# A minibinder against a fungal ABM domain

The target was an ABM domain-containing protein from leotiomyceta, and the sequence used may represent a single domain of it. The binding site for the 76-residue minibinder spanned a helical stretch, neighbouring strands and adjoining loops.

Target sequence: MVYTIVVHLYAKDDPTAISKLQFKLTEASQVYSRDRETVGWHVMQDISDPRKFTIVERYERESSQKYHLENPYWKTFDPFVMPLLEKPMDLMRFEELDPTLGSHVAEESSADPSVGQMYAGAT

Starting binder: QNLIKYESEEEREQVETIGDYILDIYKRSIQKGEKVELEDLLKYLESNKYRYTDSDYEAIKLYIELNFEEMLKEAQ

Here is the predicted structure of the unmutated complex.
Amino acid sequence: MVYTIVVHLYAKDDPTAISKLQFKLTEASQVYSRDRETVGWHVMQDISDPRKFTIVERYERESSQKYHLENPYWKTFDPFVMPLLEKPMDLMRFEELDPTLGSHVAEESSADPSVGQMYAGAT
Amino acid sequence: QNLIKYESEEEREQVETIGDYILDIYKRSIQKGEKVELEDLLKYLESNKYRYTDSDYEAIKLYIELNFEEMLKEAQ
Repeated sequence: MVYTIVVHLYAKDDPTAISKLQFKLTEASQVYSRDRETVGWHVMQDISDPRKFTIVERYERESSQKYHLENPYWKTFDPFVMPLLEKPMDLMRFEELDPTLGSHVAEESSADPSVGQMYAGAT
Repeated sequence: QNLIKYESEEEREQVETIGDYILDIYKRSIQKGEKVELEDLLKYLESNKYRYTDSDYEAIKLYIELNFEEMLKEAQ
């Protein structure tokens, strides 16, 4: 299963801190997205509160995160980012549910005969 | 004083950079008039332990423990 880490960051109430965080997170996304067995390393800013940022880190499996942790880029990321934050990072861990396991279950539950006839296709 | 065994200079730099950052966050909290205990720093580190290897996590934890009293003195 894809192993996912979500990190919430809250910038200091300072336009300079916000813009620096935007720039550095964008750079980090480019660097970390190339790490071995990394599915994605995505960064985003809340559409309502410009001080709120989220990182979504996706790895092929839990053990895949070691390639991210071994990347020396953190030496430029952590010292740059941590002083820009008003409070500690909030980190959450997940196993991504596979939507393909249930995405087509509804076929046999269709109550409309015309939909069932059309979907079954001449079978 | 240095009870932490590092496998490399790079590991030492990583551990001490992160440890000093955490100490500095809570030093600033004390300077704003907040009460801070060692456990507060350790709870923060534990909540973020998955940002680090197990080895680095334990080394950062020990680094914080060894430097907490000095940070308290500096926060005066």

All structures were computed, and each outcome was a prediction from the modelled interface, not a measurement. Each mutant was made from, and compared with, the current lead, initially the starting binder.

## The binder's loop and helix 1

The mutation Y52F removed the hydroxyl from the binder's loop residue Tyr52, which only grazed target Leu69. It was predicted to destabilize the complex, and the mutant could not be placed reliably. So faint an original contact did not explain the loss.

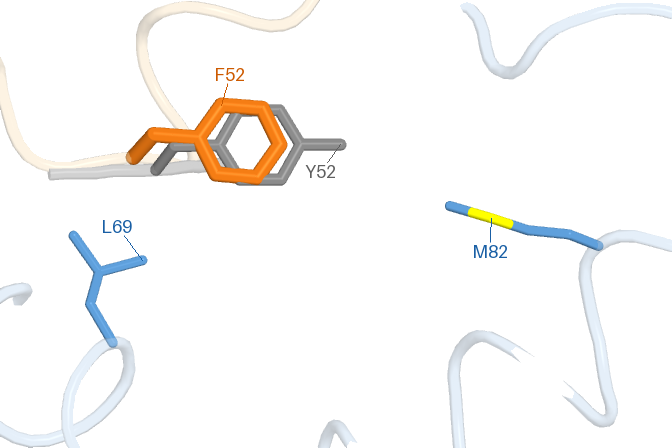
Y52F laid onto the earlier pose, with the old side chain gray, the new one orange, and target Leu69 and Met82 blue. Throughout, dashed lines are the polar contacts of just the one model drawn; the text follows the consensus of the predictions, so the two can differ.

In helix 1, Q14M replaced a glutamine that rested against target Trp74. Predicted affinity was essentially unchanged, and Gln14 stayed. Methionine met target Lys75 and Pro79 instead, while binder Ile18 reached target Asp78 and binder Thr53 left target Leu69. These gains and losses may have cancelled.

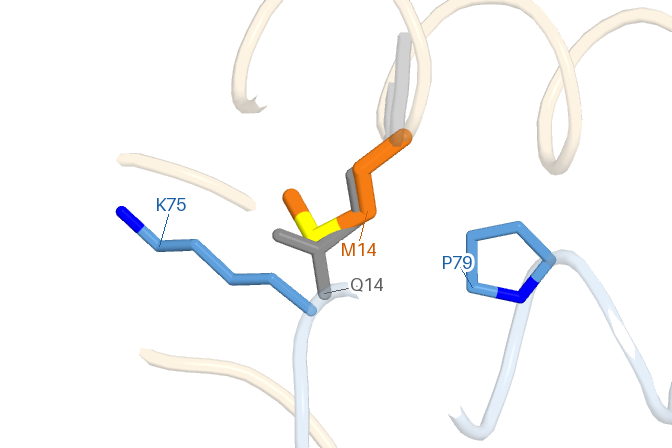
Q14M beside target Lys75 and Pro79, with the old binder laid onto the new pose.

## Helix 2 and the target's strands

Binder Arg51 formed a salt bridge with target Asp78 and lay against target Met89 and Leu91. R51M, which substituted a long, uncharged side chain, came out behind in the prediction. No dependable binding mode emerged, suggesting that nonpolar length could not replace the charge.

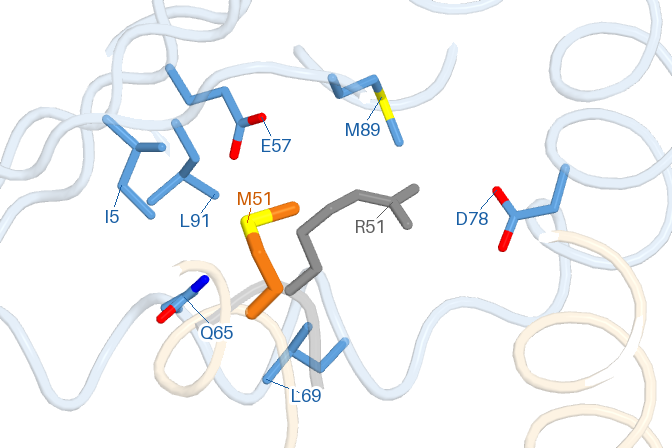
R51M with target residues including Asp78, Met89 and Leu91.

R51V exchanged the same salt-bridging arginine for a short, branched residue. Predicted affinity was lower, and the binder's placement was uncertain. Valine probably lacked both the charge and the reach to maintain arginine's contacts.

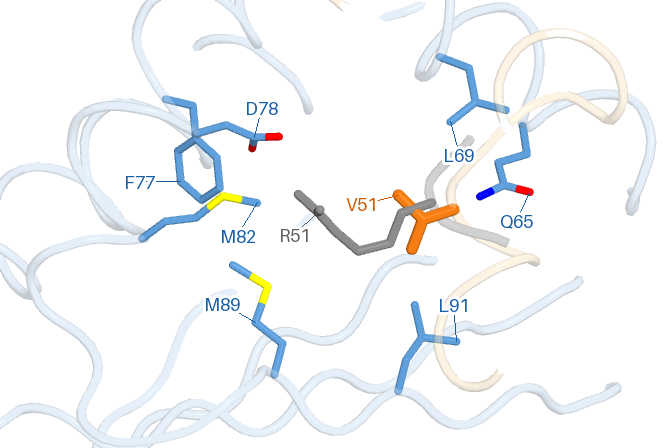
R51V laid onto the earlier pose, near target Asp78, Met89 and Leu91.

R51D reversed the charge facing target Asp78. This mutation was expected to reduce affinity and gave no trustworthy pose. Repulsion between carboxylates may have added to the cost of losing the salt bridge. The current lead kept Arg51.

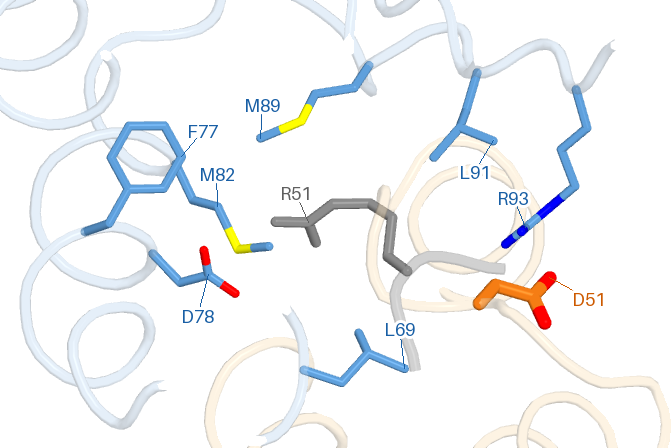
R51D with target residues including Asp78, Met89 and Arg93.

Y44F took the hydroxyl from a binder tyrosine that leaned on target Pro88. The mutant came out level in the prediction and was not kept. Phenylalanine touched target Pro88 and Met89 in a shifted pose, which brought binder Gln14 to target Lys75 and binder Ile25 to target Lys87 and Pro88. Apparently offsetting this, binder Glu13 lost its salt bridge to target Lys75, and binder Asn48 and Tyr50 lost hydrogen bonds to target Met89 and Gln65, respectively.

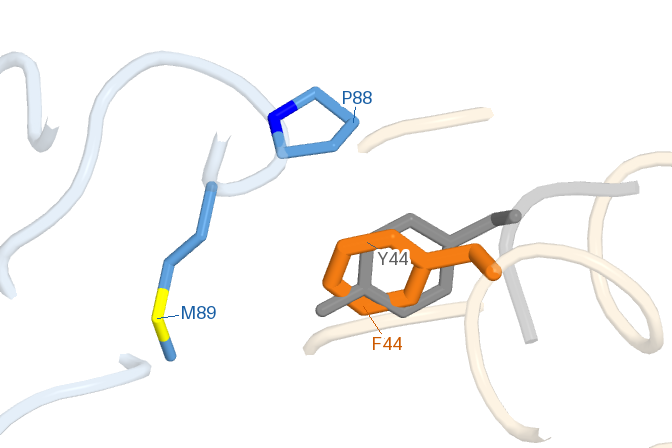
Y44F beside target Pro88 and Met89.

Y50D replaced a binder tyrosine that lay against target Arg93 and hydrogen-bonded to it, while its backbone bonded to target Gln65. The change was predicted to destabilize the complex and was dropped. No reliable arrangement was found, perhaps because a small, charged residue could not supply the ring's packing.

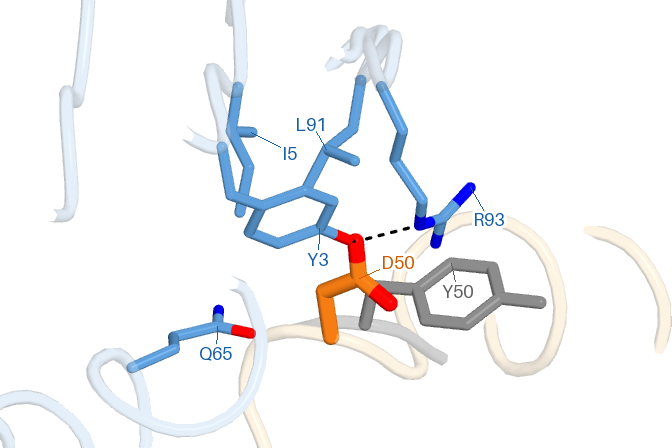
Y50D with target residues including Gln65, Leu91 and Arg93.

## Along the target's helical stretch and loop

Y21N put a small amide in place of the helix 1 ring that contacted target Met82. Predicted affinity was higher, and this mutant became the current lead. Asn21 touched both Met82 and Pro83 of the target, and the pose shifted, with the same gains and losses elsewhere as in Y44F. Because that mutant had been neutral, the shift alone seemed an insufficient explanation; the smaller residue may have fitted better against the target helix.

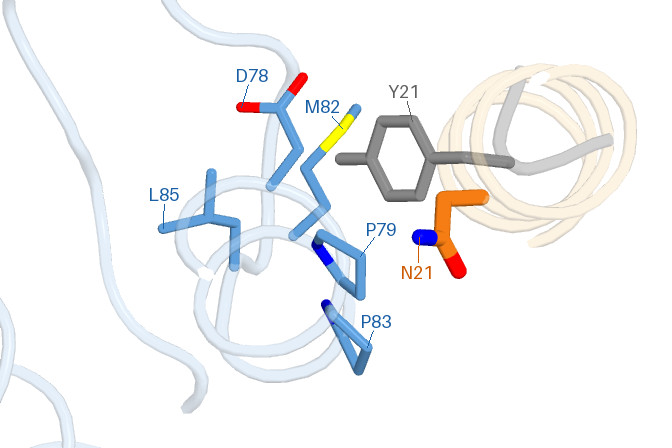
Y21N with target residues including Met82 and Pro83.

Further along helix 1, Y26K replaced a tyrosine resting on target Pro88. The mutant came out far behind in the prediction and had no well-defined placement. Aromatic rings pack well against proline, and a flexible, charged lysine was probably a poor substitute.

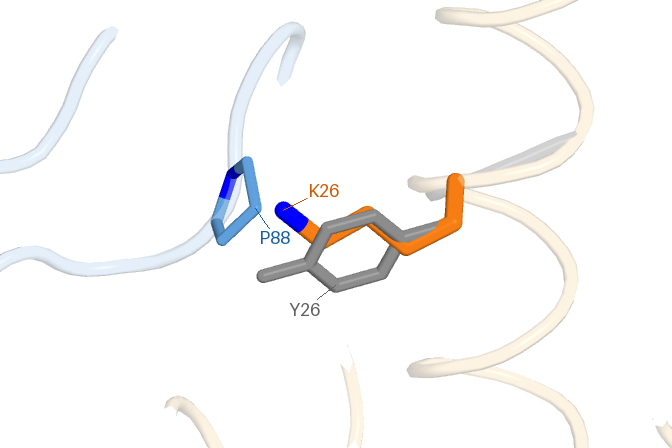
Y26K laid onto the earlier pose, beside target Pro88.

Y52P altered the binder's loop tyrosine, which in the current lead contacted target Trp74. It was expected to reduce affinity, and the modelled pose was unreliable. Proline removed the ring and constrained the backbone, but since phenylalanine had also fallen behind, the missing hydroxyl may have mattered in both mutants.

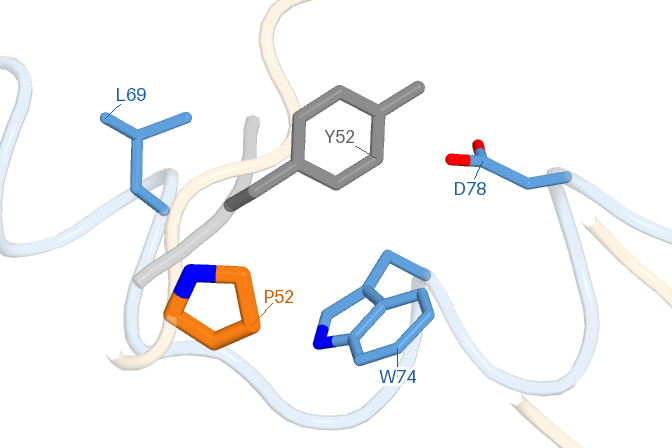
Y52P near target Leu69, Trp74 and Asp78.

In helix 2, N48M replaced an asparagine that touched target Leu91. The mutation was predicted to stabilize the complex and joined Y21N in the current lead. Methionine reached across target Met82, Met89 and Leu91, a nonpolar patch that probably suited it better than an amide. Elsewhere, binder Ile18 met target Met82, binder Tyr44 traded contact with Met82 for a hydrogen bond to the target's Met89 backbone, and binder Arg51 gained a salt bridge to target Glu57.

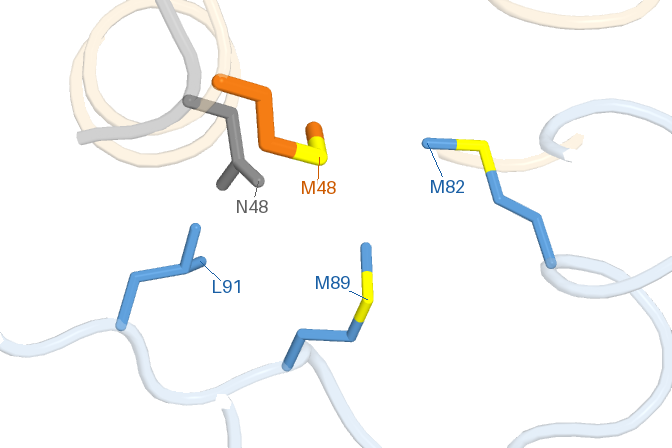
N48M with target Met82, Met89 and Leu91.

R51I placed a branched hydrocarbon where the binder's arginine now paired with target Glu57 and Asp78. Predicted affinity was much lower. Isoleucine contacted target His68 instead, and the loss of the salt bridges was the likely cause of the drop.

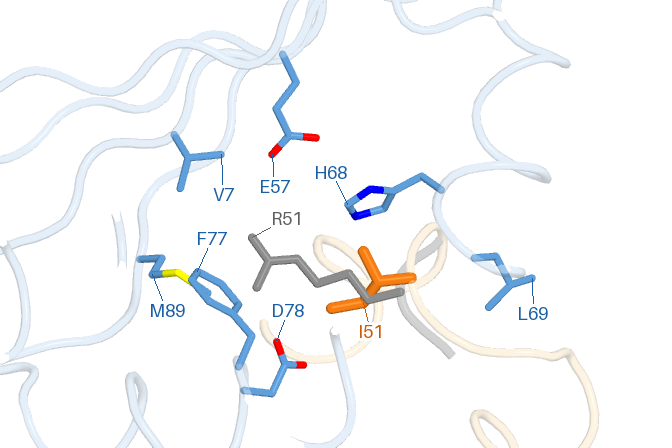
R51I with target residues including Glu57, His68 and Asp78.

Q14F introduced a ring at binder Gln14, which by then lay against target Lys75. It was expected to enhance affinity greatly and was carried forward with Y21N and N48M. Phenylalanine spanned target Trp74, Lys75 and Pro79. Binder Ile18 also gained contact with target Asp78 and Pro79, and binder Ile22 with target Met82. A broad, rigid ring may have seated helix 1 as methionine had not, although Q14M was tested in an earlier lead.

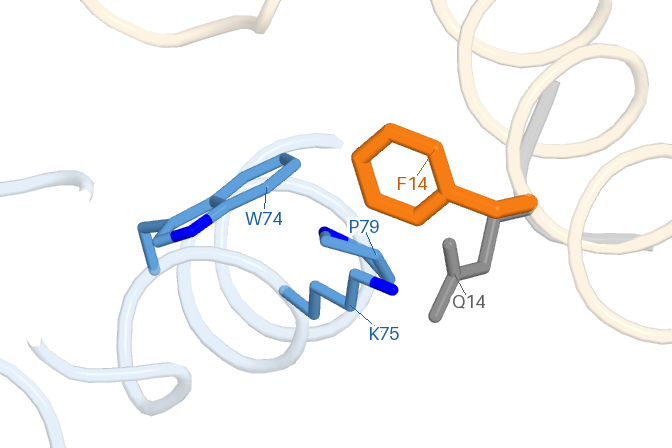
Q14F with target Trp74, Lys75 and Pro79.

I18V shortened the binder isoleucine lying across target Asp78, Pro79 and Met82. The prediction showed little difference, so Ile18 remained. Valine retained Pro79 and Met82, apparently enough packing for this position. The salt bridge from binder Arg51 to target Glu57 disappeared without evident cost.

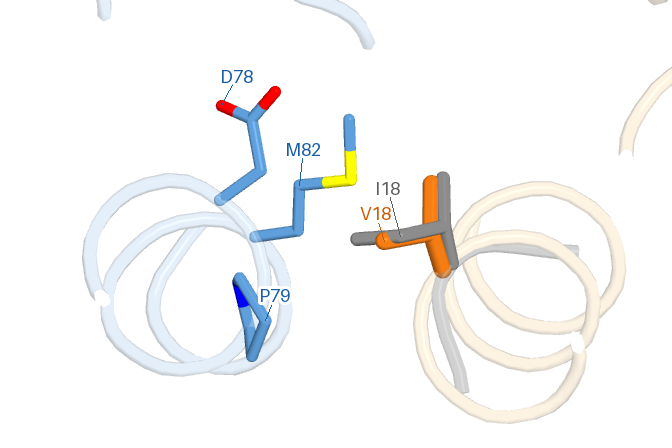
I18V with target Asp78, Pro79 and Met82.

## Around the target's acidic residues

R51Q substituted a neutral amide for the binder arginine that bridged target Glu57 and Asp78 and touched target Met89. This mutant fell behind in the prediction. Glutamine only brushed target His68, Leu69, Trp74 and Asp78, suggesting that polarity without arginine's charge and length was insufficient.

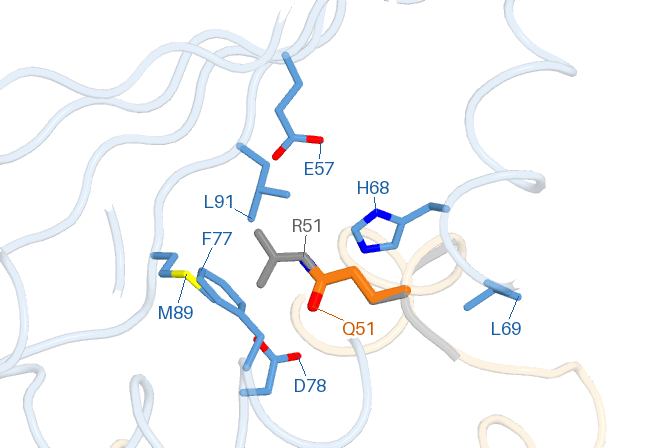
R51Q with target residues including Glu57, His68, Leu69 and Asp78.

R28L removed a helix 1 arginine that paired with target Glu86 but also sat near the like charge of target Lys12. Predicted affinity hardly moved, and the mutation was not adopted. Leucine made only glancing contact with target Lys12, Leu85 and Glu86. Losing an attraction and a repulsion together may have left the balance intact.

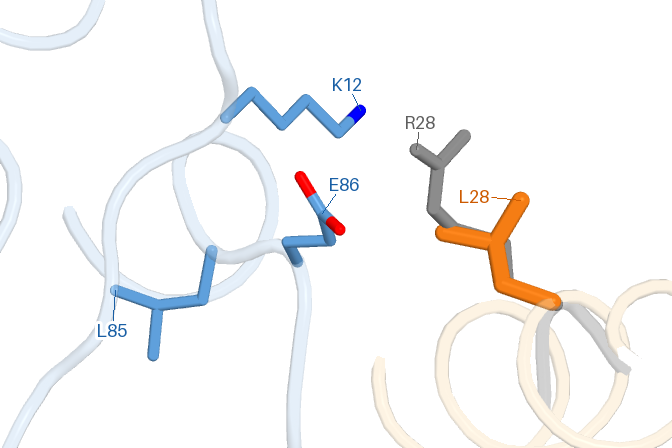
R28L near target Lys12, Leu85 and Glu86.

Y50L replaced a binder tyrosine that now contacted target Ile5, Glu57, Gln65 and Leu91 and hydrogen-bonded to Glu57. It came out about even in the prediction, leaving the current lead in place. Leucine lay against target Glu62, Gln65 and Lys66, and binder Arg51 lost its bridge to target Glu57. Taken with Y50D in the starting binder, this suggested that uncharged bulk mattered more here than the ring itself.

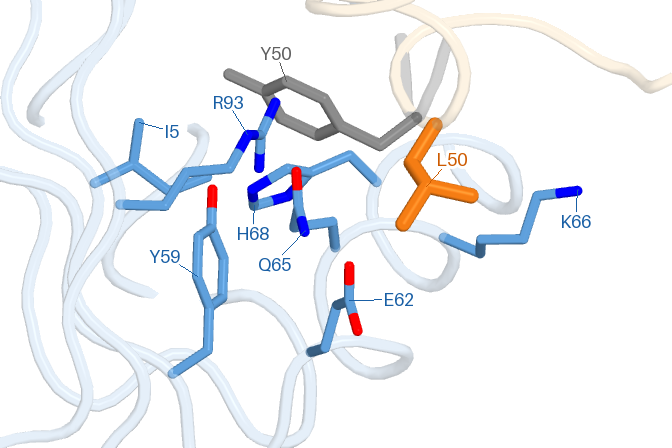
Y50L with target residues including Ile5, Glu62, Gln65 and Lys66.

## The interface as a whole

The best design combined Q14F, Y21N and N48M. It came out far ahead of the starting binder in the prediction, with a confidently modelled interface.

Final binder: QNLIKYESEEEREFVETIGDNILDIYKRSIQKGEKVELEDLLKYLESMKYRYTDSDYEAIKLYIELNFEEMLKEAQ

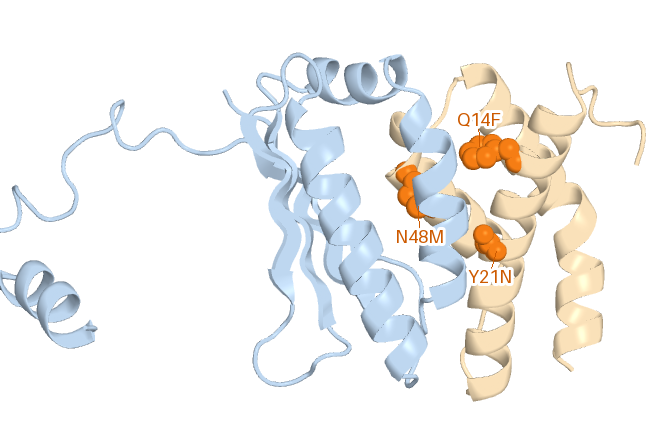
The final complex, with the target pale blue, the binder pale orange, and the Q14F, Y21N and N48M side chains as orange spheres.

On binder helix 1, the predictions favored an aromatic ring at position 14 against target Trp74, Lys75 and Pro79, with isoleucine or valine at 18. They preferred asparagine to tyrosine at 21, and tyrosine to lysine at 26 beside target Pro88. On helix 2, they favored methionine at 48 against target Met82 and Leu91, and accepted tyrosine or phenylalanine at 44 and tyrosine or leucine at 50.

Among polar contacts, the predictions favored binder Arg51 paired with target Asp78, along with binder Tyr52, which in the final model touched target Trp74 and hydrogen-bonded to the same aspartate. The salt bridges from binder Arg51 to target Glu57 and from binder Arg28 to target Glu86 appeared dispensable. The changes they argued against were lysine at binder position 26, aspartate at 50, and every replacement tried for Arg51 or Tyr52.